# Edits to a helical minibinder against a Flavobacterium DUF4252 protein

The surface covered by the binder, on a DUF4252 domain-containing protein from Flavobacterium, comprises a β-sheet face and adjoining helices and loops. All structures and effects on binding described here come from computation, not experiment.

Target sequence: MKNIIALSLALFLVSCGVKTPYAAFKKENKEQVAVSFGASRFLVKTIVGKKEFESLNSQVSGIKKFHILVSKPNPELLKENFKVFLKENDFEEIFQVNNVKDKVRIYSFEKGEDLKELLIEIENDSEIVLLKVQGDLKINDLGSLTAFNDLK

Starting binder, 68 residues: KLLEAIALIIKIVAKILASFFNDDDGDDGDDKPPAASRVLRRLARAFKILQNSSSSSTNFRRFRRRFS

Co-folded model of the target and the binder:
């Protein structure tokens, strides 16, 4: 019984040393980062309002924290290191859309059968914006019979 | 549906950034509104791209099992 508590504490302490691979990626590339911050779901709910947050939560539930990163202009090294970060941490590209000026790419990170993170890359010729949503995510549109019925 | 959720995430982040850049009292003499405005416009464009793409279901069939 006490060994289970000690194992749980050890897992928690490992997280504290290098909190996440994403945090290490940001630290390695801080010279090319213009803005970087995280916000808990409670802070986000306060800023955007309960109604708008619940609208998001009805489509993607289980969100605990948001992370935003905006690069400085021409972040070529950051872009290369981001590609390495994705491979090293088993992020999978699930969607890509391009137009003349912009690329939007979406990556997912799963642990077992659980979706833990979604990472949205918004890129143009000169800058990159990374949006990360973290938690125990469930995307509710996949099982929505109401959405199917409403379209008919 | 996934794209609608992602578009909503982008909209919420744009509101967060706008909130942070509206009340920055220490740096108001700086050119922060143009930099924040540029990021917000890029997020708005990404939001519209994703909303327009959400009307096409062909691109999602290959990824649907990733979300089941």
């Amino acid at each position: 019984m006490k060994n289970i508590i000690a194992l749980s504490l050890a897992l928690f302490l490992v997280s504290c040393g290098v909190k996440t691979p994403y945090a290490a990626f940001k630290k390695e590339n801080k010279e090319q980062v213009a803005v970087s911050f995280g916000a808990s779901r409670f802070l986000v709910k306060t800023i955007v309002g309960k109604k708008e947050f619940e609208s998001l939560n009805s489509q993607v539930s289980g969100i605990k924290k948001f992370h935003i990163l905006v690069s400085k202009p021409n972040p070529e090294l950051l872009k290369e290191n981001f590609k390495v970060f994705l491979k090293e941490n088993d992020f999978e590209e699930i969607f890509q859309v391009n137009n003349v000026k912009d690329k939007v790419r979406i990556y997912s990170f799963e642990k077992g059968e659980d979706l833990k993170e979604l990472l949205i890359e918004i890129e143009n010729d000169s800058e990159i914006v990374l949006l990360k949503v973290q938690g125990d995510l469930k995307i509710n549109d996949l099982g929505s019979l109401t959405a199917f019925n409403d379209l008919k | 549906k996934l794209l609608e959720a992602i578009a909503l995430i982008i909209k919420i982040v744009a509101k967060i950034l706008a909130s942070f850049f509206n009340d920055d009292d220490g740096d108001d003499g700086d050119d922060k509104p143009p930099a924040a405005s540029r990021v917000l416009r890029r997020l708005a464009r990404a939001f519209k791209i994703l909303q327009n793409s959400s009307s096409s279901s062909t691109n999602f069939r290959r990824f649907r099992r990733r979300f089941s």

Edited positions are the binder's. The parent sequence is the best design so far, initially the starting binder, which has no reliably modelled placement on the target.

Mutant 1. With A to Y at position 5 and I to R at position 9, the binder is predicted to bind worse. Both edits lie in helix 1, but without a reliable pose for either design, contacts cannot explain the decline.

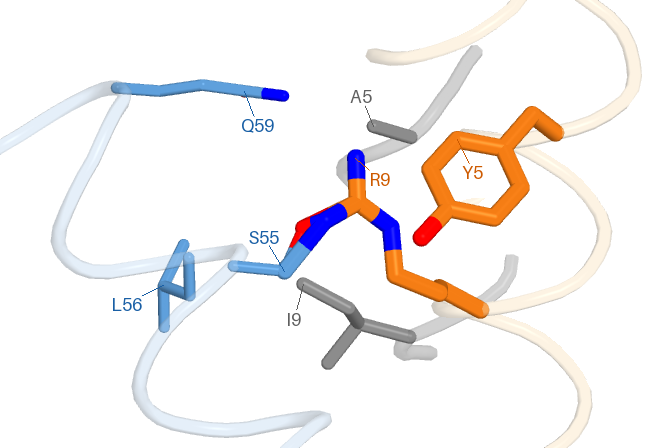
Edits at positions 5 and 9 near target S55, L56 and Q59, with the old binder laid onto the new pose (old side chains gray, new orange, target blue). The close-ups each come from a single predicted structure, whose polar contacts are dashed; the text follows the consensus of the predictions, so the two can differ.

Mutant 2. L to I at position 43 (helix 2) and R to Q at position 64 (helix 3) preserve predicted binding. The placement remains uncertain, and the parent sequence stays.

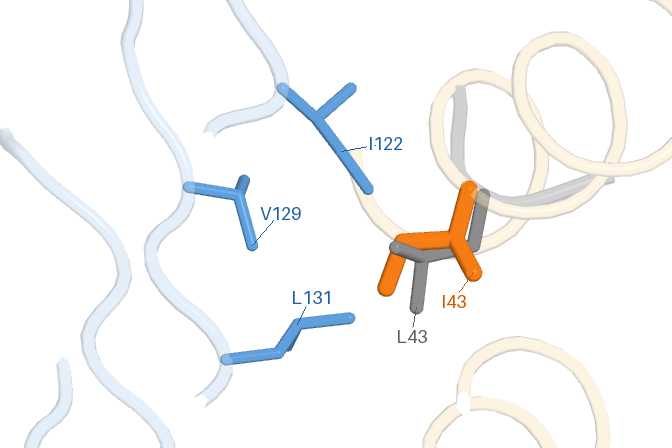
L to I at position 43, with target I122, V129 and L131.

Mutant 3. L to M at position 8, I to E at position 10 and F to E at position 20 are expected to leave the binder less able to bind. Two hydrophobic residues of helix 1 become acidic, but there is still no dependable pose to interpret.

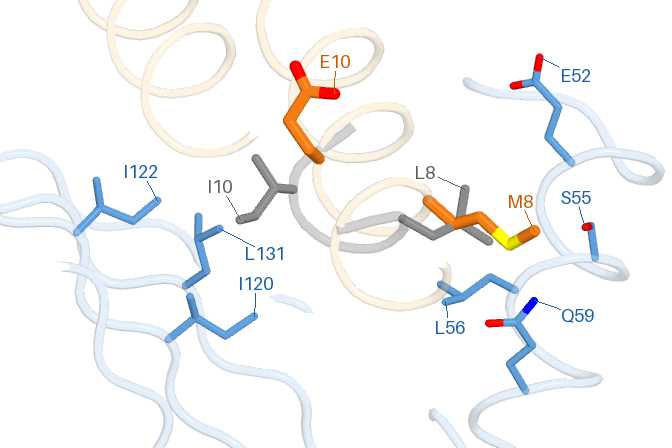
Edits at positions 8 and 10, with target L56, I120, I122 and L131.

Mutant 4. Swapping R to T at position 42 and F to L at position 60 gives a stronger predicted binder. A pose emerges in which binder T42 hydrogen-bonds to target N124 and E127, while binder L60 makes no consistent contact. A short hydroxyl side chain may suit this polar edge, though neither edit is tested alone. Both are carried forward.

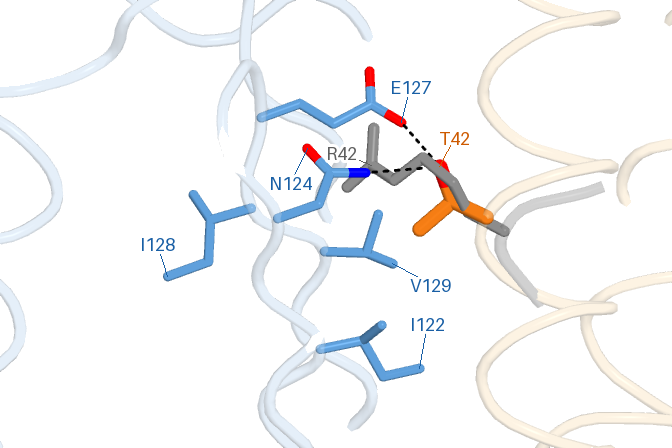
R to T at position 42, with target N124 and E127.

Mutant 5. For I to F at position 12, A to L at position 36 and V to T at position 39, the predicted interface about equals the parent's. Binder F12 reaches beyond target L56 to neighbors including V44, V48 and F53, T39 still touches target V70, and position 36 stays clear. Binder K11 loses its salt bridge to target E52, perhaps offsetting the added packing. No edit is kept.

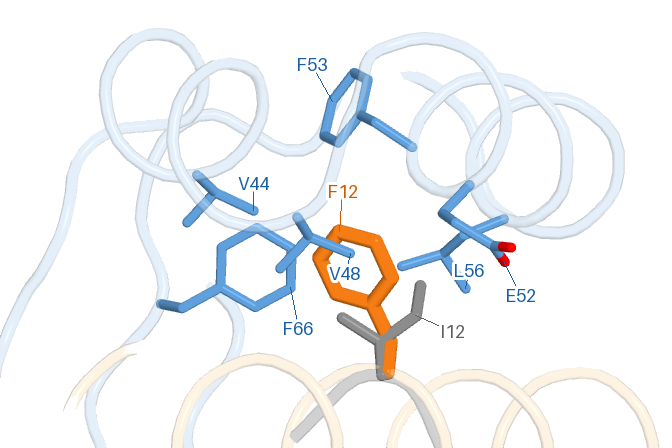
I to F at position 12, with target V44, V48, F53 and L56.

Mutant 6. With K to S at position 1 and V to T at position 39, predicted engagement intensifies greatly. The first residue trades packing on target D141 and L145 for contact with S144 and a backbone hydrogen bond to Q59. Binder E4 and A5 also settle against target Q59, and T39 adds a hydrogen bond to target E127. T39 brought no net gain in mutant 5, so the benefit may need the smaller first residue. Both edits are kept.

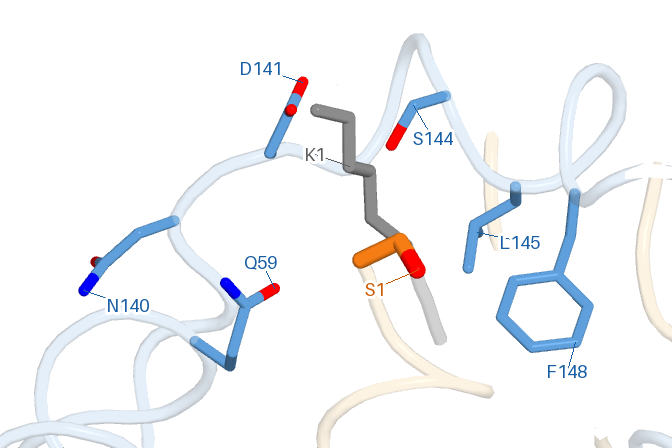
K to S at position 1, with target Q59, D141, S144 and L145.

Mutant 7. The variant with K to Q at position 11 and I to V at position 49 is predicted to bind about equally. Either residue at position 11 only grazes target E52, and the shorter V49 keeps target V97 and D102 while losing N99. These changes seem peripheral, and the parent sequence stands.

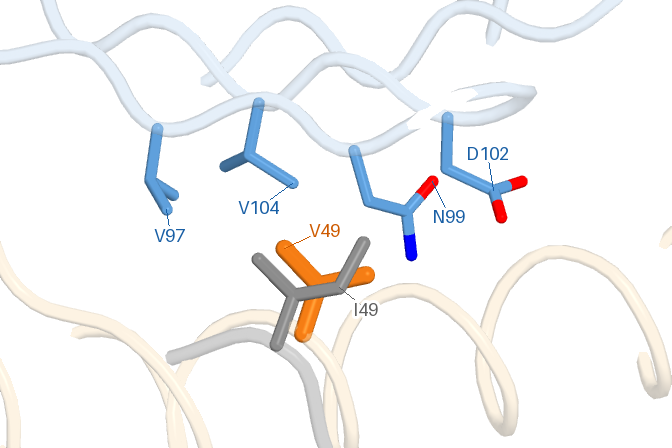
I to V at position 49, with target V97, N99 and D102.

Mutant 8. V to M at position 13 and F to E at position 20 leave computed binding unchanged. Binder M13 adds target F66 to its contacts with I68 and L131, and E20 still rests on target F37, suggesting that position 20 need not be aromatic. Neither is adopted.

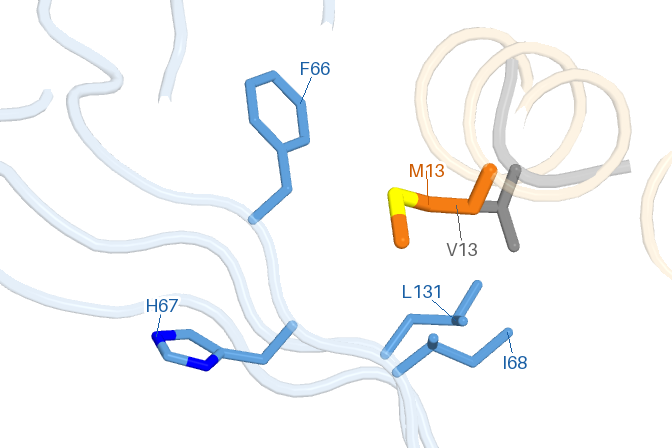
V to M at position 13, with target F66, I68 and L131.

Mutant 9. S to N at position 1, F to V at position 20 and F to H at position 67 are expected to make the binder better able to bind. Binder N1 adds a main-chain hydrogen bond with target N140, while V20 lets go of target F37. Binder H67 retains packing on target L115 and hydrogen-bonds to E110, which phenylalanine's ring cannot do. Their shares are unresolved, and all three are kept.

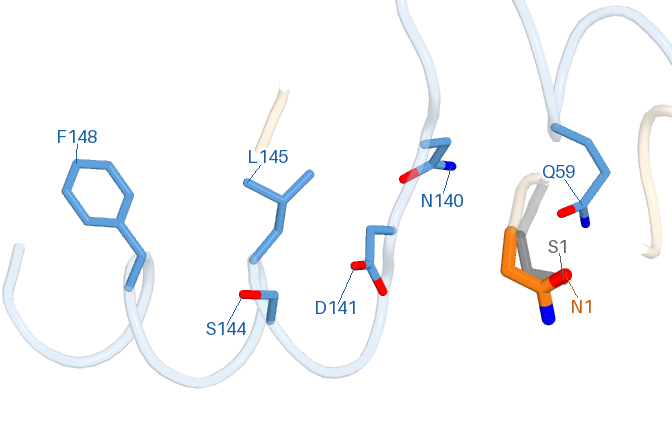
S to N at position 1, with target Q59 and N140.

Mutant 10. Swapping F to V at position 21, N to I at position 59 and S to T at position 68 yields an equally good predicted binder. Position 21 loses target V35, and position 59 loses its hydrogen bond to the target E93 backbone. New packing, by binder T68 on target L142 and binder L60 on target I94, may compensate. The parent sequence remains.

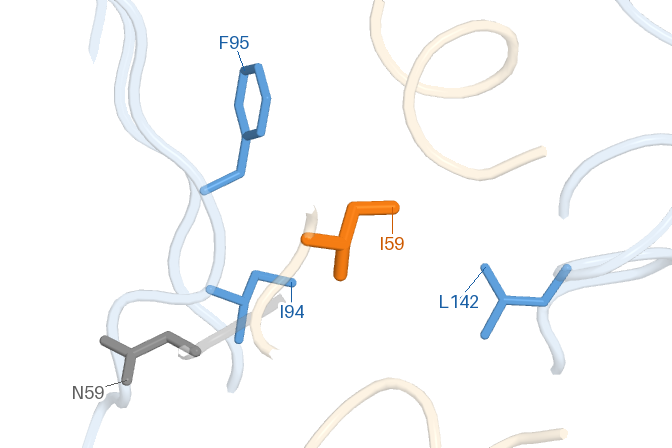
N to I at position 59, with target I94, F95 and L142, the old binder laid onto the new pose.

Mutant 11. For N to S at position 1, I to F at position 12 and S to A at position 53, the modelled interface is on a par with the parent's. The bond to target N140 disappears, while binder F12 adds target V44 and F53, and A53 lies against target F95. Gains and losses may cancel, and nothing is retained.

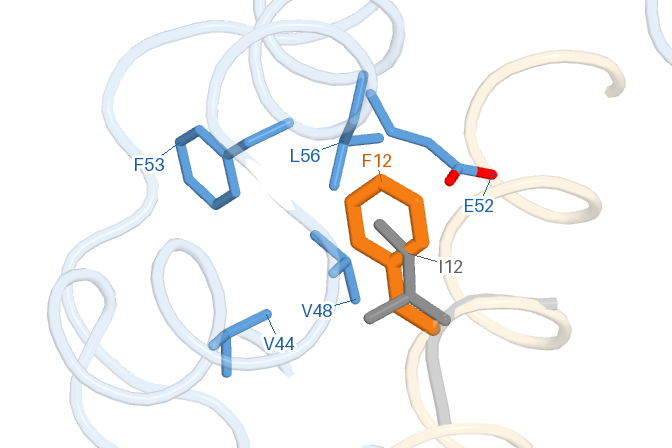
I to F at position 12, with target V44, V48 and F53.

Mutant 12. With I to F at position 12 and N to K at position 59, predicted engagement remains steady. Binder F12 again broadens its packing, and K59 forms a salt bridge with target E93 in place of a backbone hydrogen bond. Binder L2, however, loses target I94, L118 and I139, a possible counterweight. The parent sequence is unchanged.

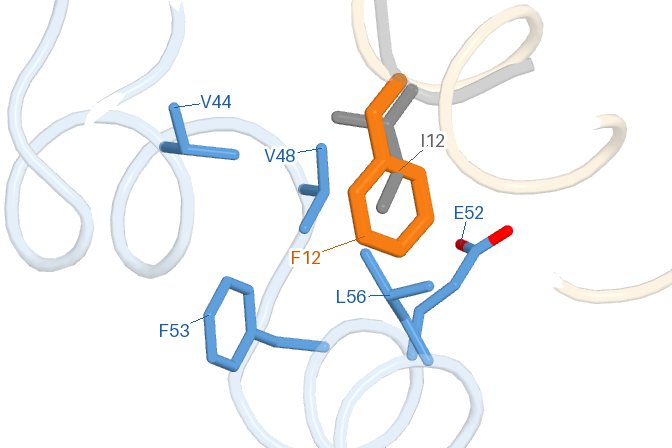
I to F at position 12, with target E52, F53 and L56.

Mutant 13. The variant with A to T at position 5, S to A at position 53 and N to K at position 59 is predicted to bind about as well. Binder T5 hydrogen-bonds to target Q59 as binder N1 loses its own bond there, in effect an exchange. Binder A53 meets target F95, and K59 forms no salt bridge this time. None is kept.

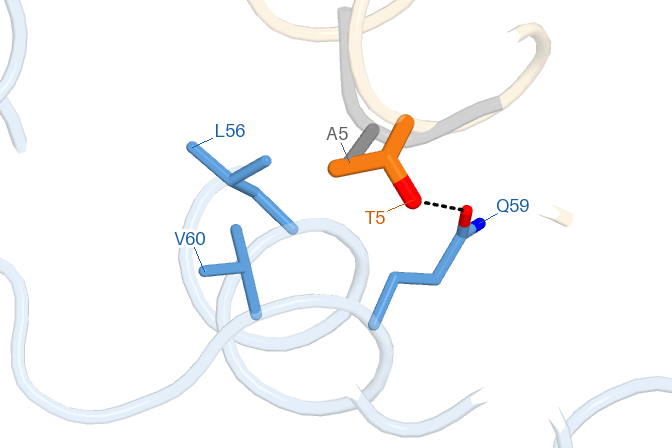
A to T at position 5, with target Q59 and V60.

Mutant 14. I to L at position 6, K to N at position 11 and L to R at position 43 sharply diminish predicted binding. The pose shifts, although each new residue gains a target contact: L6 with V104, N11 a hydrogen bond to E52, and R43 a salt bridge to D102. The old L43 lay lightly against hydrophobic target I122, V129 and L131, so a long, charged replacement may disturb the seating, though no edit is isolated. All are discarded.

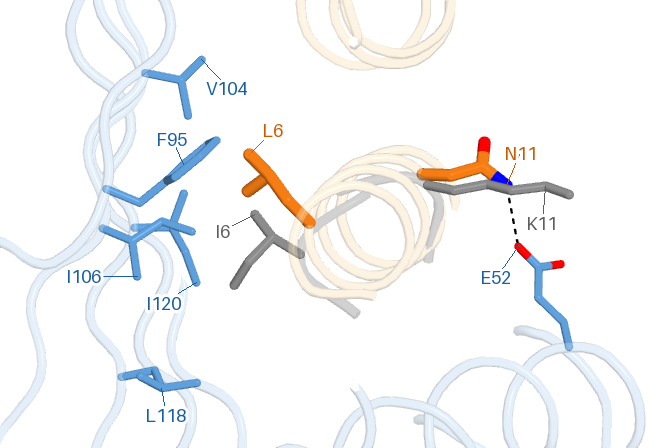
Edits at positions 6 and 11, with target E52, V104, I106 and I120.

Mutant 15. S to Q at position 57, N to K at position 59 and S to Q at position 68 are expected to improve the binder's ability to bind. In the loop before helix 3, the longer Q57 packs on target F95 and hydrogen-bonds to the backbone of Q96 instead of I94. Binder K59 pairs with target E93, and Q68 makes no lasting contact. K59 gave no net gain in mutants 12 and 13, which points to Q57 or the combination. All three are carried forward.

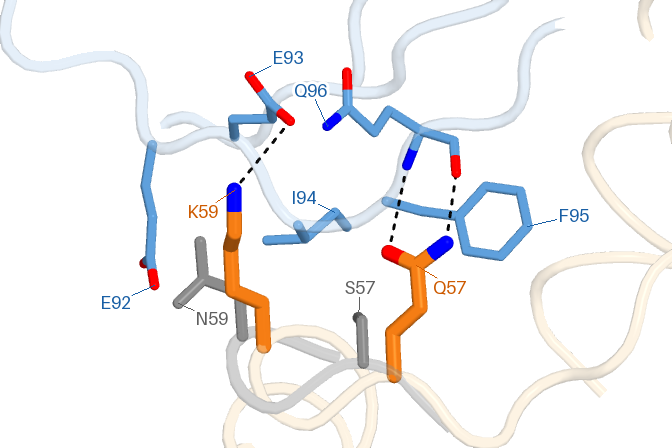
Edits at positions 57 and 59, with target E93, I94, F95 and Q96.

Mutant 16. Swapping L to F at position 2 and A to I at position 35 leaves an equally good binder in the model. Binder F2 extends from target I94 to I106, L118 and I139, and I35 touches target A34, while binder A5 loses target V60. Extra bulk again brings no net gain and is not kept.

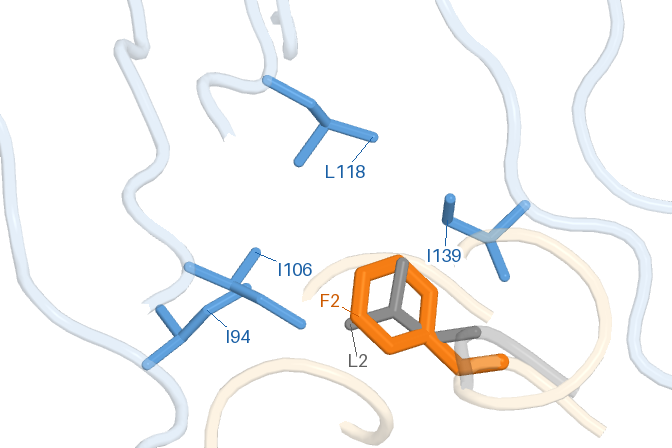
L to F at position 2, with target I94, I106, L118 and I139.

Mutant 17. For A to P at position 5 and F to P at position 21, the predicted interface matches the parent's. Binder P5 keeps target Q59 and V60, while P21 loses target V35. Proline may be tolerated because both sites lie near the ends of helix 1. The parent sequence stays.

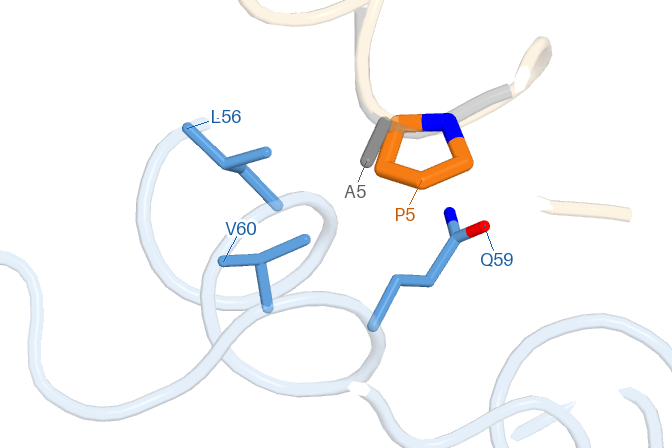
A to P at position 5, with target Q59 and V60.

Mutant 18. With Q to M at position 57, K to H at position 59 and R to D at position 66, predicted engagement fades severely. Binder M57 leaves target F95 and Q96, H59 lacks the salt bridge to target E93, and D66 loses those to target E92 and E110, which would be expected to repel it. Binder L60 also loses its main-chain bond to target I94. Helix 3 appears to loosen, and the edits are rejected together.

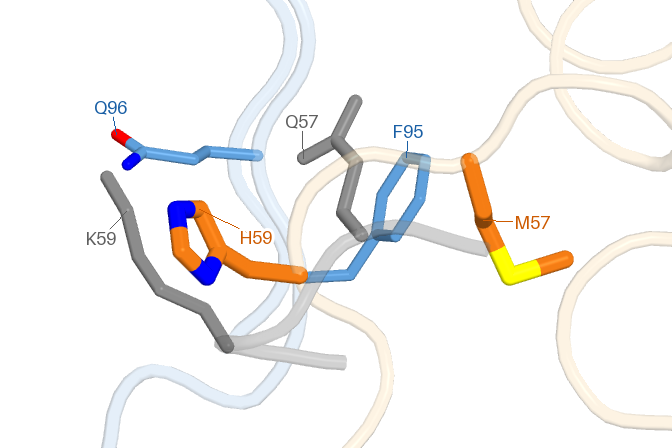
Edits at positions 57 and 59, with target F95 and Q96, the old binder laid onto the new pose.

The best design is mutant 15, which accumulates the edits of mutants 4, 6, 9 and 15. It has a confidently modelled interface and is predicted to bind far better than the starting binder.

Final sequence: NLLEAIALIIKIVAKILASVFNDDDGDDGDDKPPAASRTLRTLARAFKILQNSSSSQTKLRRFRRRHQ

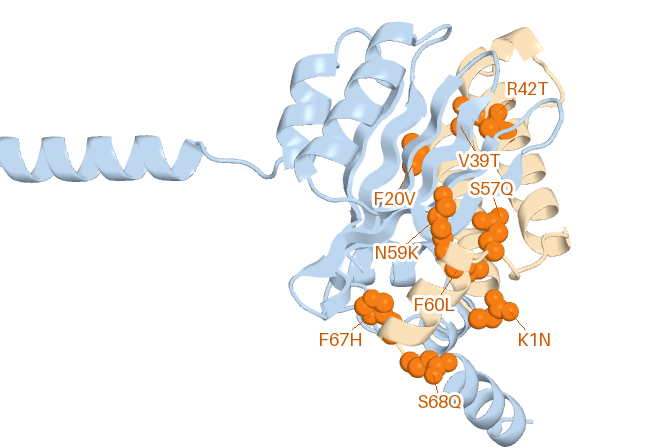
The final complex, with the target pale blue, the binder pale orange and side chains that differ from the start as orange spheres.

The predictions favor a hydrophobic face on helix 1, with binder I6, I9, I10, I12, V13, I16 and L17 covering target F37, V48, L56, I68, I120 and L131. Binder L50 and F63 extend this packing to target I94, F95 and L115. Larger side chains at positions 2, 12 and 13 add contacts without evident benefit.

Around this core, the predictions favor matched polar groups: serine or asparagine at position 1 by target Q59, threonines at positions 39 and 42 by target E127, and glutamine at position 57 against the target Q96 backbone. Binder K59, R66 and H67 complement acidic target E92, E93 and E110. On the evidence of combined edits only, the changes to avoid are charges at positions 9, 10 and 43, an acid at position 66, and joint loss of the polar contacts at positions 57 and 59.